Substitutions in a nanobody against a coiled coil protein

The target is a coiled coil domain-containing protein from Betaproteobacteria, possibly a single domain of it: MSKHDDYTQAMKRQLDDLNEKMNALDAKAAEAKAEARDAYKAEVAKMRHQYKLAQTQFDKLKAAGEESWDKTVAEMDKIRDAFVHSFSYFKSQI

The starting nanobody, numbered sequentially along its chain, is: QVQLQESGGGLVQAGGSLRLSCAASGSTLLIFSMGWYRQAPGKLRELVAAISGDGTTKYADSVKGRFTISRDNAKNTVYLQMNSLKAEDTAVYYCNAATYRGGNRIDYWGQGTQVTVSS

The predicted pose of the binder on its target:
Amino acid sequence: MSKHDDYTQAMKRQLDDLNEKMNALDAKAAEAKAEARDAYKAEVAKMRHQYKLAQTQFDKLKAAGEESWDKTVAEMDKIRDAFVHSFSYFKSQI
Amino acid sequence: QVQLQESGGGLVQAGGSLRLSCAASGSTLLIFSMGWYRQAPGKLRELVAAISGDGTTKYADSVKGRFTISRDNAKNTVYLQMNSLKAEDTAVYYCNAATYRGGNRIDYWGQGTQVTVSS
């Protein structure tokens, strides 16, 4: 299924890139003033949880057959979009 | 919905340089692969350069070593630096943004900017 393979490959690259960017943002947040540090720590923890959900859903995507493909993709998109939203919000705060 | 606006085209002498810009609005480019395509009269649209979200680049053989694609995510903008321009580079240049949604590739295109290289 070349279309399924294309989506899966693209999603892997997106998730890997987002994770690297999250780690860089986390490192930048560690330089924050003490009074902001706990709030930033909480935001990073949320994003790390979202990334873990994305990894779990990606494993389901790799194992999905034709019957479950559409539902699995819809959930994958939803989880990726939530992570992108959280990342964009946090980046705007630091 | 992503809207793409190219700028920087124009008339330039052979051997000269131009820098094309593509400003995106309506969404972050964070999950998009970006590219520049060109189309000369009577020819098919062809890939010139692409840059993935992770910064990996790809170039058509005809422009390799002369053109450089880059992206500035803070400005939501993609660039094409064109050096050592040749008459055969004359074309309308289109910006492209591509991602996947619902399992399908989604492409957004700009309206194009004319590049004319005179001898």

All structures and binding outcomes here come from prediction, and none has been measured.

Problem. Round 1 makes Y100L and G103P in the binder's CDR3 loop. Does the variant gain or lose affinity compared with the starting design?

Solution. It is predicted to lose a great deal. Binder Tyr100 rests against target Asp6, Tyr7 and Ala10 and has a backbone hydrogen bond to target Arg80, while binder Gly103 only grazes the surface. The variant cannot be placed reliably, so its contacts are unknown. Leucine may cover the patch less well than an aromatic ring, or proline may distort the loop. The starting design is kept.

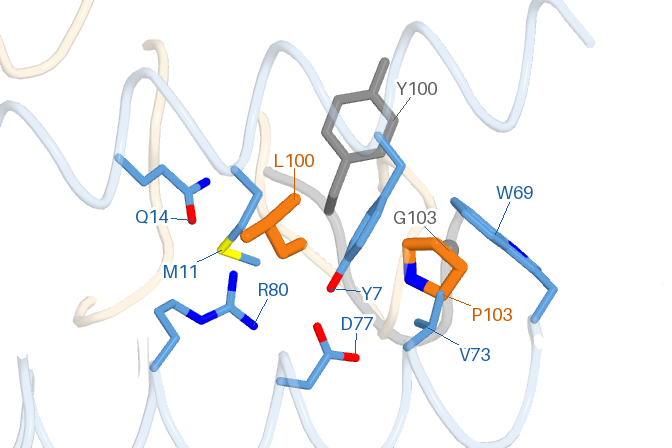
Y100L and G103P are overlaid on the earlier pose, with old side chains gray, new ones orange and target residues, including Tyr7, Val73 and Arg80, blue. Dashes in these pictures mark polar contacts in a single prediction; the text goes by what most predictions agree on, which may be fewer bonds.

Problem. Do S52T and G53S, in the binder's CDR2, raise binding?

Solution. They do; predicted binding is plainly better. Binder Ser52 only brushes target Arg13, whereas Thr52 packs against it. Binder Ser53, like the glycine it replaces, hardly meets target Asp17 and Lys21. Threonine's extra methyl group may explain the gain, though neither substitution is tested alone. Both enter the best design so far.

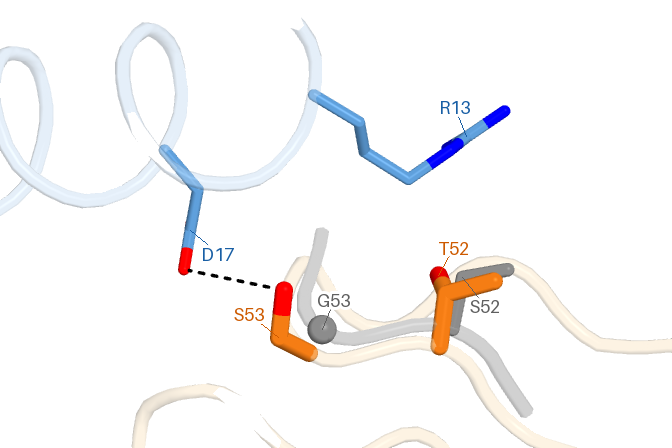
S52T and G53S are shown with target Arg13 and Asp17.

Problem. If the variant with T56S in CDR2 and G103L in CDR3 were made, would it lose grip on the target?

Solution. Yes, its grip is expected to loosen sharply, and it is dropped. Binder Thr56 makes only slight contact with target Arg13, as binder Gly103 does with target Lys3, Tyr7 and Val73. No dependable complex emerges after the change. One possibility is that leucine needs room that the loop does not have.

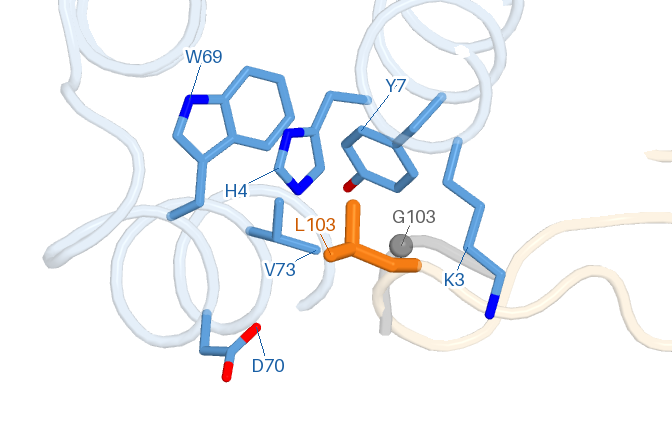
G103L is shown near target Lys3, Tyr7, Trp69 and Val73.

Problem. Do L30D in CDR1 and Y100H in CDR3 damage binding?

Solution. They do; modelled binding suffers badly, with no clear binding position. Binder Leu30 lies against target Lys21 and Phe87, and a charged aspartate is probably a poor partner for the phenyl ring. Histidine also offers a smaller, more polar ring to target Tyr7 and Ala10. Neither substitution is kept.

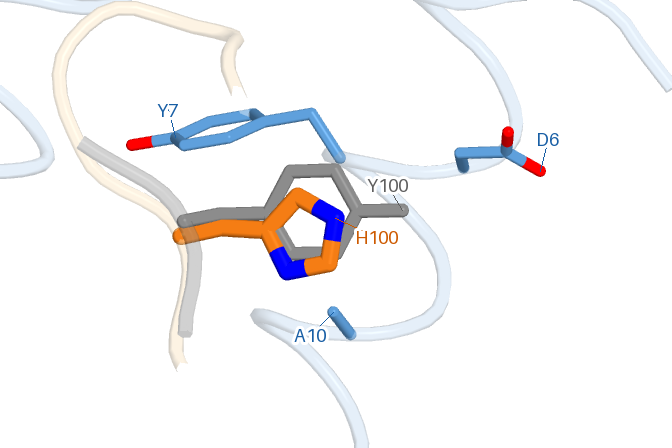
Y100H is shown with target Asp6, Tyr7 and Ala10.

Problem. Does the S53Y, G103Q variant gain or lose affinity compared with the best design so far?

Solution. It loses much of its predicted affinity and is set aside. Binder Ser53 and Gly103 are small residues that skim the target, the former at Asp17 and Lys21. Enlarging them could crowd the interface or reshape the loops, but the variant's placement is too uncertain to tell.

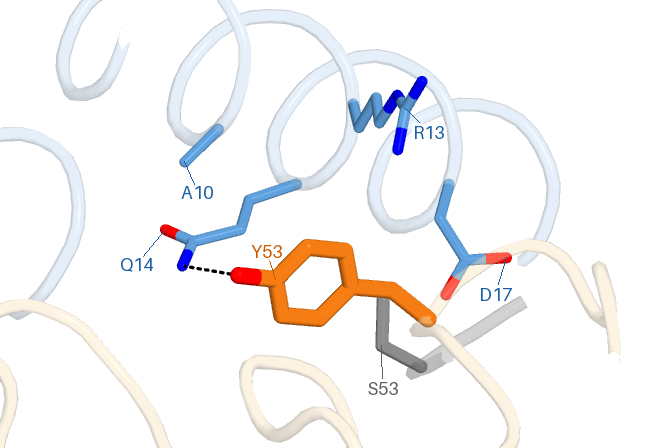
S53Y is shown with target Ala10, Arg13, Gln14 and Asp17.

Problem. Do S53P and Y100K raise binding?

Solution. They don't; they lower computed binding greatly and leave no credible pose. Lysine trades the binder's flat ring against target Asp6, Tyr7 and Ala10 for a flexible, charged chain. Proline removes a backbone hydrogen-bond donor and stiffens CDR2. Either could be responsible, and both are discarded.

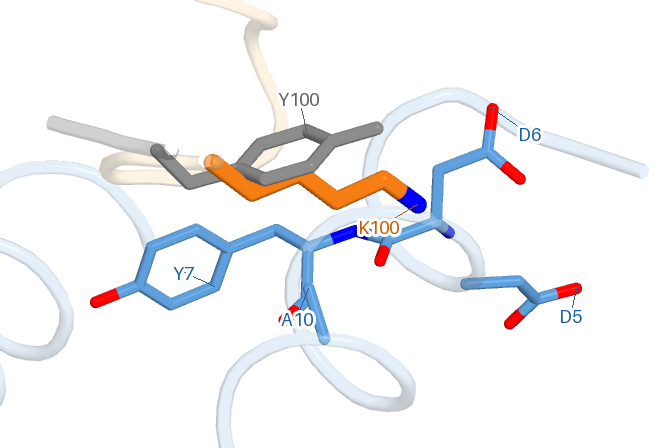
Y100K is overlaid on the earlier pose beside target Asp5, Asp6, Tyr7 and Ala10.

Problem. Would a variant carrying L30N and T52P lose grip on the target?

Solution. Yes, its predicted grip is far looser, so it is not kept. Asparagine puts a polar amide where binder Leu30 meets target Phe87, and proline replaces the binder threonine that leans on target Arg13. Both packing contacts may suffer, although no trustworthy structure is available to show it.

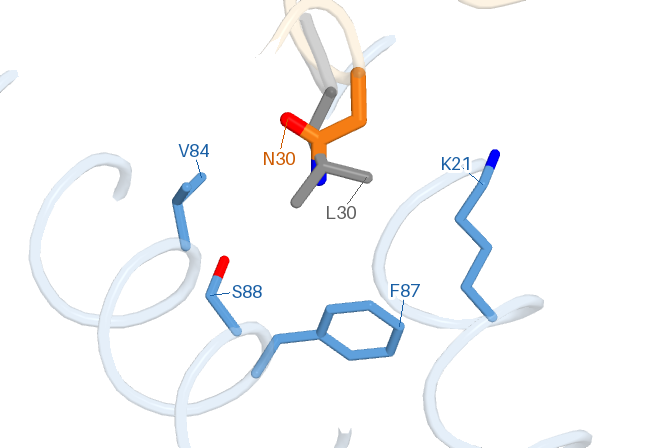
L30N is overlaid on the earlier pose near target Lys21, Val84 and Phe87.

Problem. Do T28Y and I31Q, both in CDR1, damage binding?

Solution. They do, severely in the prediction, and the binder finds no definite position. Binder Thr28 just reaches target Val84. Binder Ile31 packs against target Gln14 and Arg80, with a backbone hydrogen bond to Gln14. Glutamine may pack less well than branched, nonpolar isoleucine, or the tyrosine may be too bulky. Both are dropped.

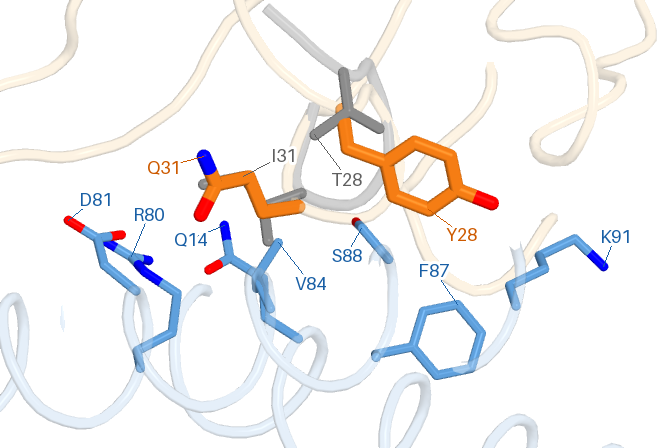
T28Y and I31Q are shown with target residues including Gln14, Arg80 and Val84.

Problem. Round 9 makes R101N and G103Y in CDR3. Is affinity gained or lost?

Solution. Predicted affinity is lost by a wide margin, and the variant, which docks unconvincingly, is set aside. Binder Arg101 forms a salt bridge with target Asp81 while sitting near the like charge of target Arg80. Neutral asparagine gives up attraction and repulsion together. That cost cannot be separated from the effect of a large ring replacing binder Gly103.

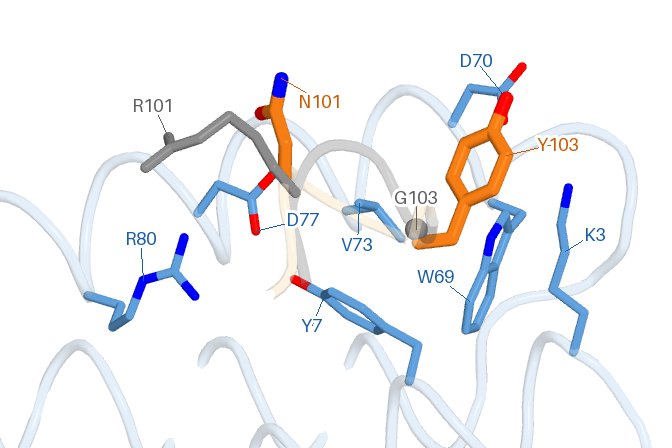
R101N and G103Y are overlaid on the earlier pose near target Tyr7, Val73, Asp77 and Arg80.

Problem. Do T28P and G102F raise binding?

Solution. They don't; computed binding falls steeply, and neither is retained. Binder Gly102 hydrogen bonds through its backbone to target Asp77. Glycine permits backbone angles that phenylalanine resists, so the substitution may disturb that bond. With the new pose unresolved, proline in CDR1 remains a possible cause too.

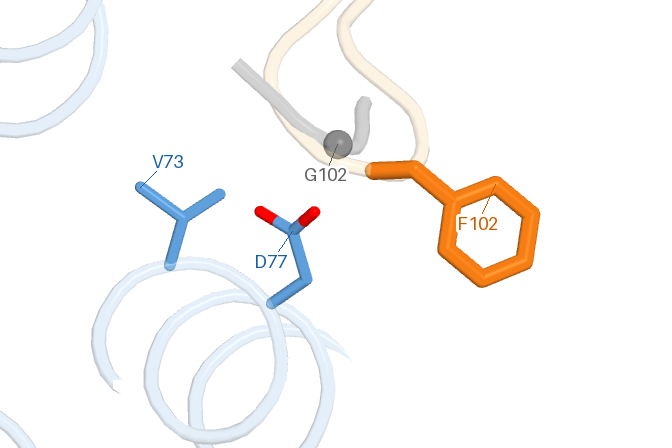
G102F is shown with target Val73 and Asp77.

Problem. If D54S and N104E were made, would the binder lose grip?

Solution. Yes, its modelled grip weakens greatly, with no reliable fit, and the pair is dropped. Binder Asp54 forms a salt bridge with target Arg13 and touches target Asp17; serine removes the charge and probably offers little packing in return. Binder Asn104 hydrogen bonds to target Lys3. Glutamate could in principle pair with that lysine, but its extra length may not suit the site.

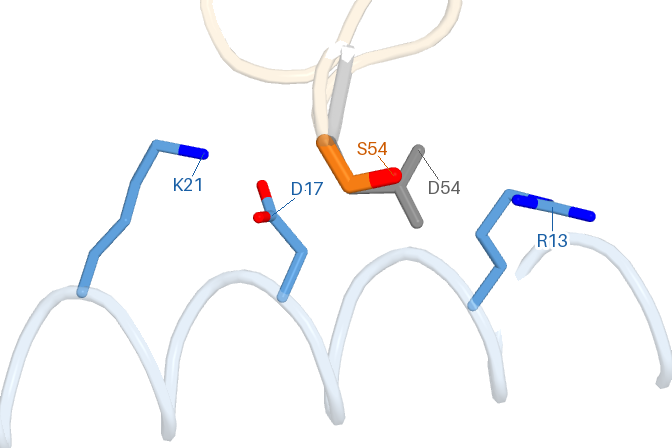
D54S is overlaid on the earlier pose beside target Arg13, Asp17 and Lys21.

Problem. Does combining S53Y with Y100K damage binding?

Solution. It does; predicted binding is far worse, the pose is uncertain, and the variant is discarded. Each substitution has already appeared in a losing pair, but neither alone. Removing the binder's ring from target Tyr7 and Ala10 is a plausible cause shared with rounds 1, 4 and 6.

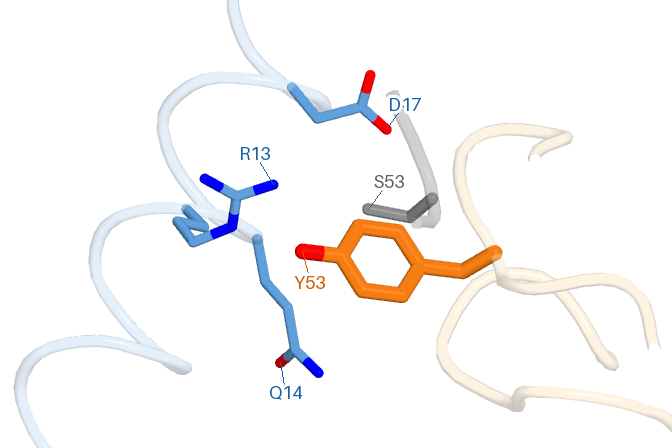
S53Y is shown with target Arg13, Gln14 and Asp17.

Problem. Does the Y100I, R101H variant gain or lose affinity compared with the best design so far?

Solution. It loses heavily in computed affinity, has no settled pose and is not kept. Isoleucine is hydrophobic but lacks tyrosine's broad, flat face. Histidine is shorter than arginine and mostly neutral, so it is unlikely to preserve the salt bridge to target Asp81.

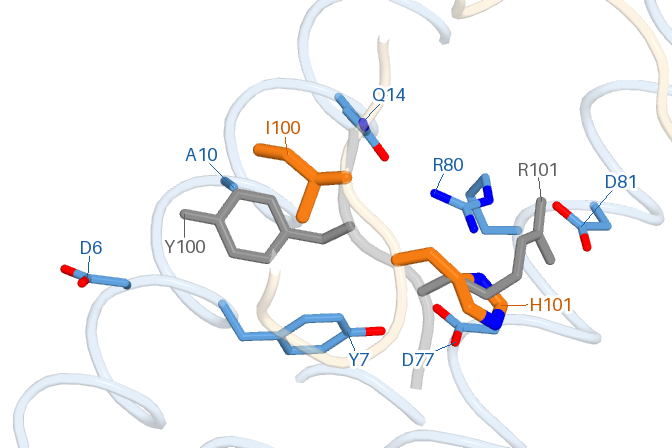
Y100I and R101H are shown with target residues including Tyr7, Ala10, Arg80 and Asp81.

Problem. Do T99N and G103W, both in CDR3, raise binding?

Solution. They don't; predicted binding drops sharply, and both are left behind. Binder Thr99 hydrogen bonds to target Gln14, a geometry asparagine may not reproduce. Tryptophan brings the largest side chain to the spot where binder Gly103 skims target Tyr7 and Val73. Crowding is plausible, though the new contacts cannot be determined.

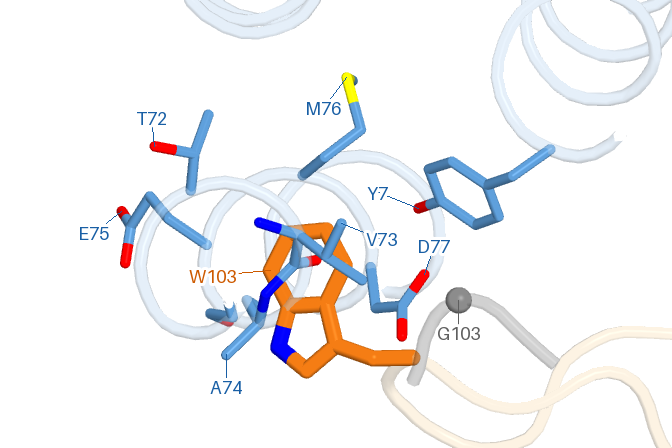
G103W is overlaid on the earlier pose near target Tyr7, Val73 and Asp77.

Problem. Would the binder lose grip with S53G and D54S?

Solution. Yes, its grip is expected to be far weaker, with no convincing complex, so the pair is dropped. Binder position 53 merely returns to its starting glycine. Suspicion therefore falls on Ser54, which again surrenders the salt bridge to target Arg13 with little to replace it, but the two effects are not separated.

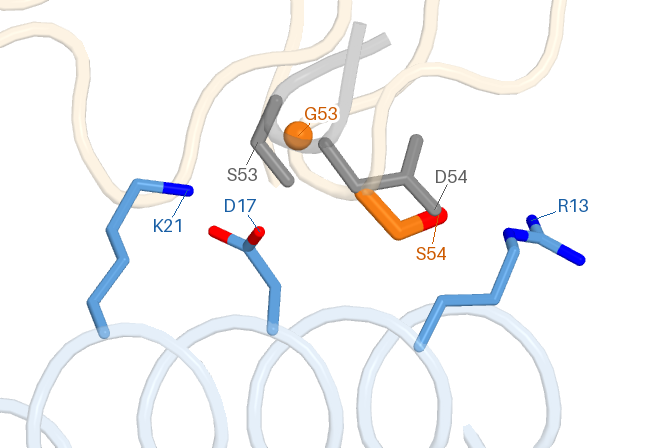
S53G and D54S are shown with target Arg13, Asp17 and Lys21.

Problem. Do D54F and T56S, both in CDR2, damage binding?

Solution. They don't; predicted binding improves greatly, and this becomes the best design so far. The salt bridge to target Arg13 goes and the binder shifts. Its Phe54 now packs against target Gln14, Asp17, Leu18, Phe83, Val84 and Phe87, a largely hydrophobic patch on the helices. Where binder Thr56 only brushed target Arg13, Ser56 hydrogen bonds to target Asp17.

In the shifted pose, binder Thr52 also packs against and hydrogen bonds to target Asp17. Binder Leu30 leaves target Lys21 and Phe87 for His85, and binder Ile31 loses its backbone bond to target Gln14. Burial of the phenyl ring, with the new hydrogen bonds, plausibly outweighs these losses. T56S also appears in the losing pair of round 3, however, and neither substitution is isolated.

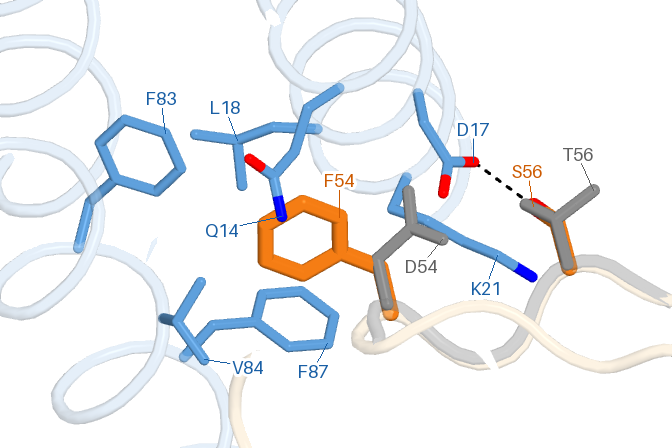
D54F and T56S are shown with the old binder overlaid on the new pose, near target Asp17, Leu18, Phe83, Val84 and Phe87.

Problem. Does the L30I, G103R variant gain or lose affinity compared with the best design so far?

Solution. It loses a large amount of predicted affinity, cannot be positioned with confidence and is dropped. Isoleucine keeps the nonpolar character of binder Leu30, which rests on target His85. Arginine is the more drastic change, adding bulk and positive charge near target Lys3. It seems the likelier cause, since every pair that replaces binder Gly103 fares badly.

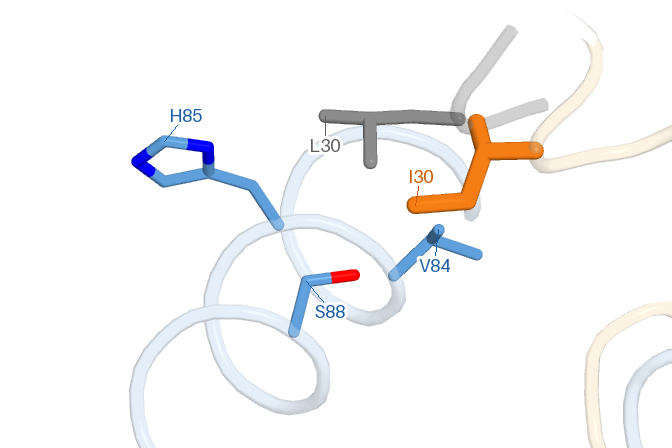
L30I is shown with target Val84, His85 and Ser88.

The best design overall carries S52T, G53S, D54F and T56S, has a confidently modelled interface and is predicted to bind far better than the start: QVQLQESGGGLVQAGGSLRLSCAASGSTLLIFSMGWYRQAPGKLRELVAAITSFGSTKYADSVKGRFTISRDNAKNTVYLQMNSLKAEDTAVYYCNAATYRGGNRIDYWGQGTQVTVSS

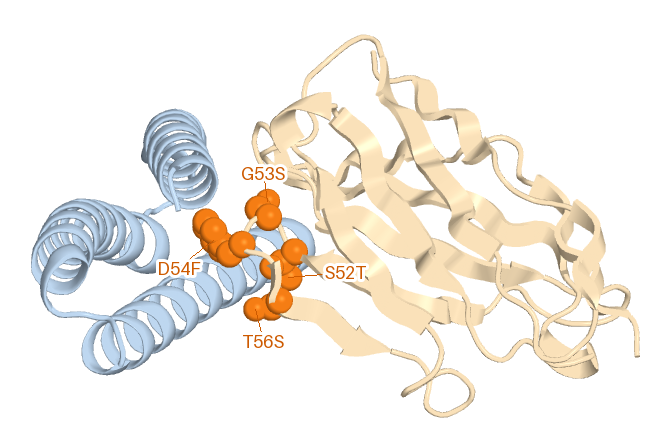
The whole final complex is shown with the target pale blue, the binder pale orange and side chains that differ from the start as orange spheres.

Against this target, the predictions favor an aromatic side chain at binder position 54, facing target Leu18, Phe83, Val84 and Phe87, together with small hydroxyl side chains at binder 52 and 56 that bond to target Asp17. In the binder's CDR3, they favor Tyr100 against target Asp6, Tyr7 and Ala10, Arg101 paired with target Asp81, and Gly102 offering its backbone to target Asp77. In its CDR1, nonpolar Leu30 rests on target His85, and Ile31 on target Arg80 and Asp81.

The predictions disfavor replacing binder Tyr100 or Gly103, putting polar residues at binder 30 or 31, using serine at binder 54, and adding proline to the binding loops. Because all substitutions come in pairs, these are inferences, best supported at positions 100 and 103, where many different replacements accompany the same large predicted loss.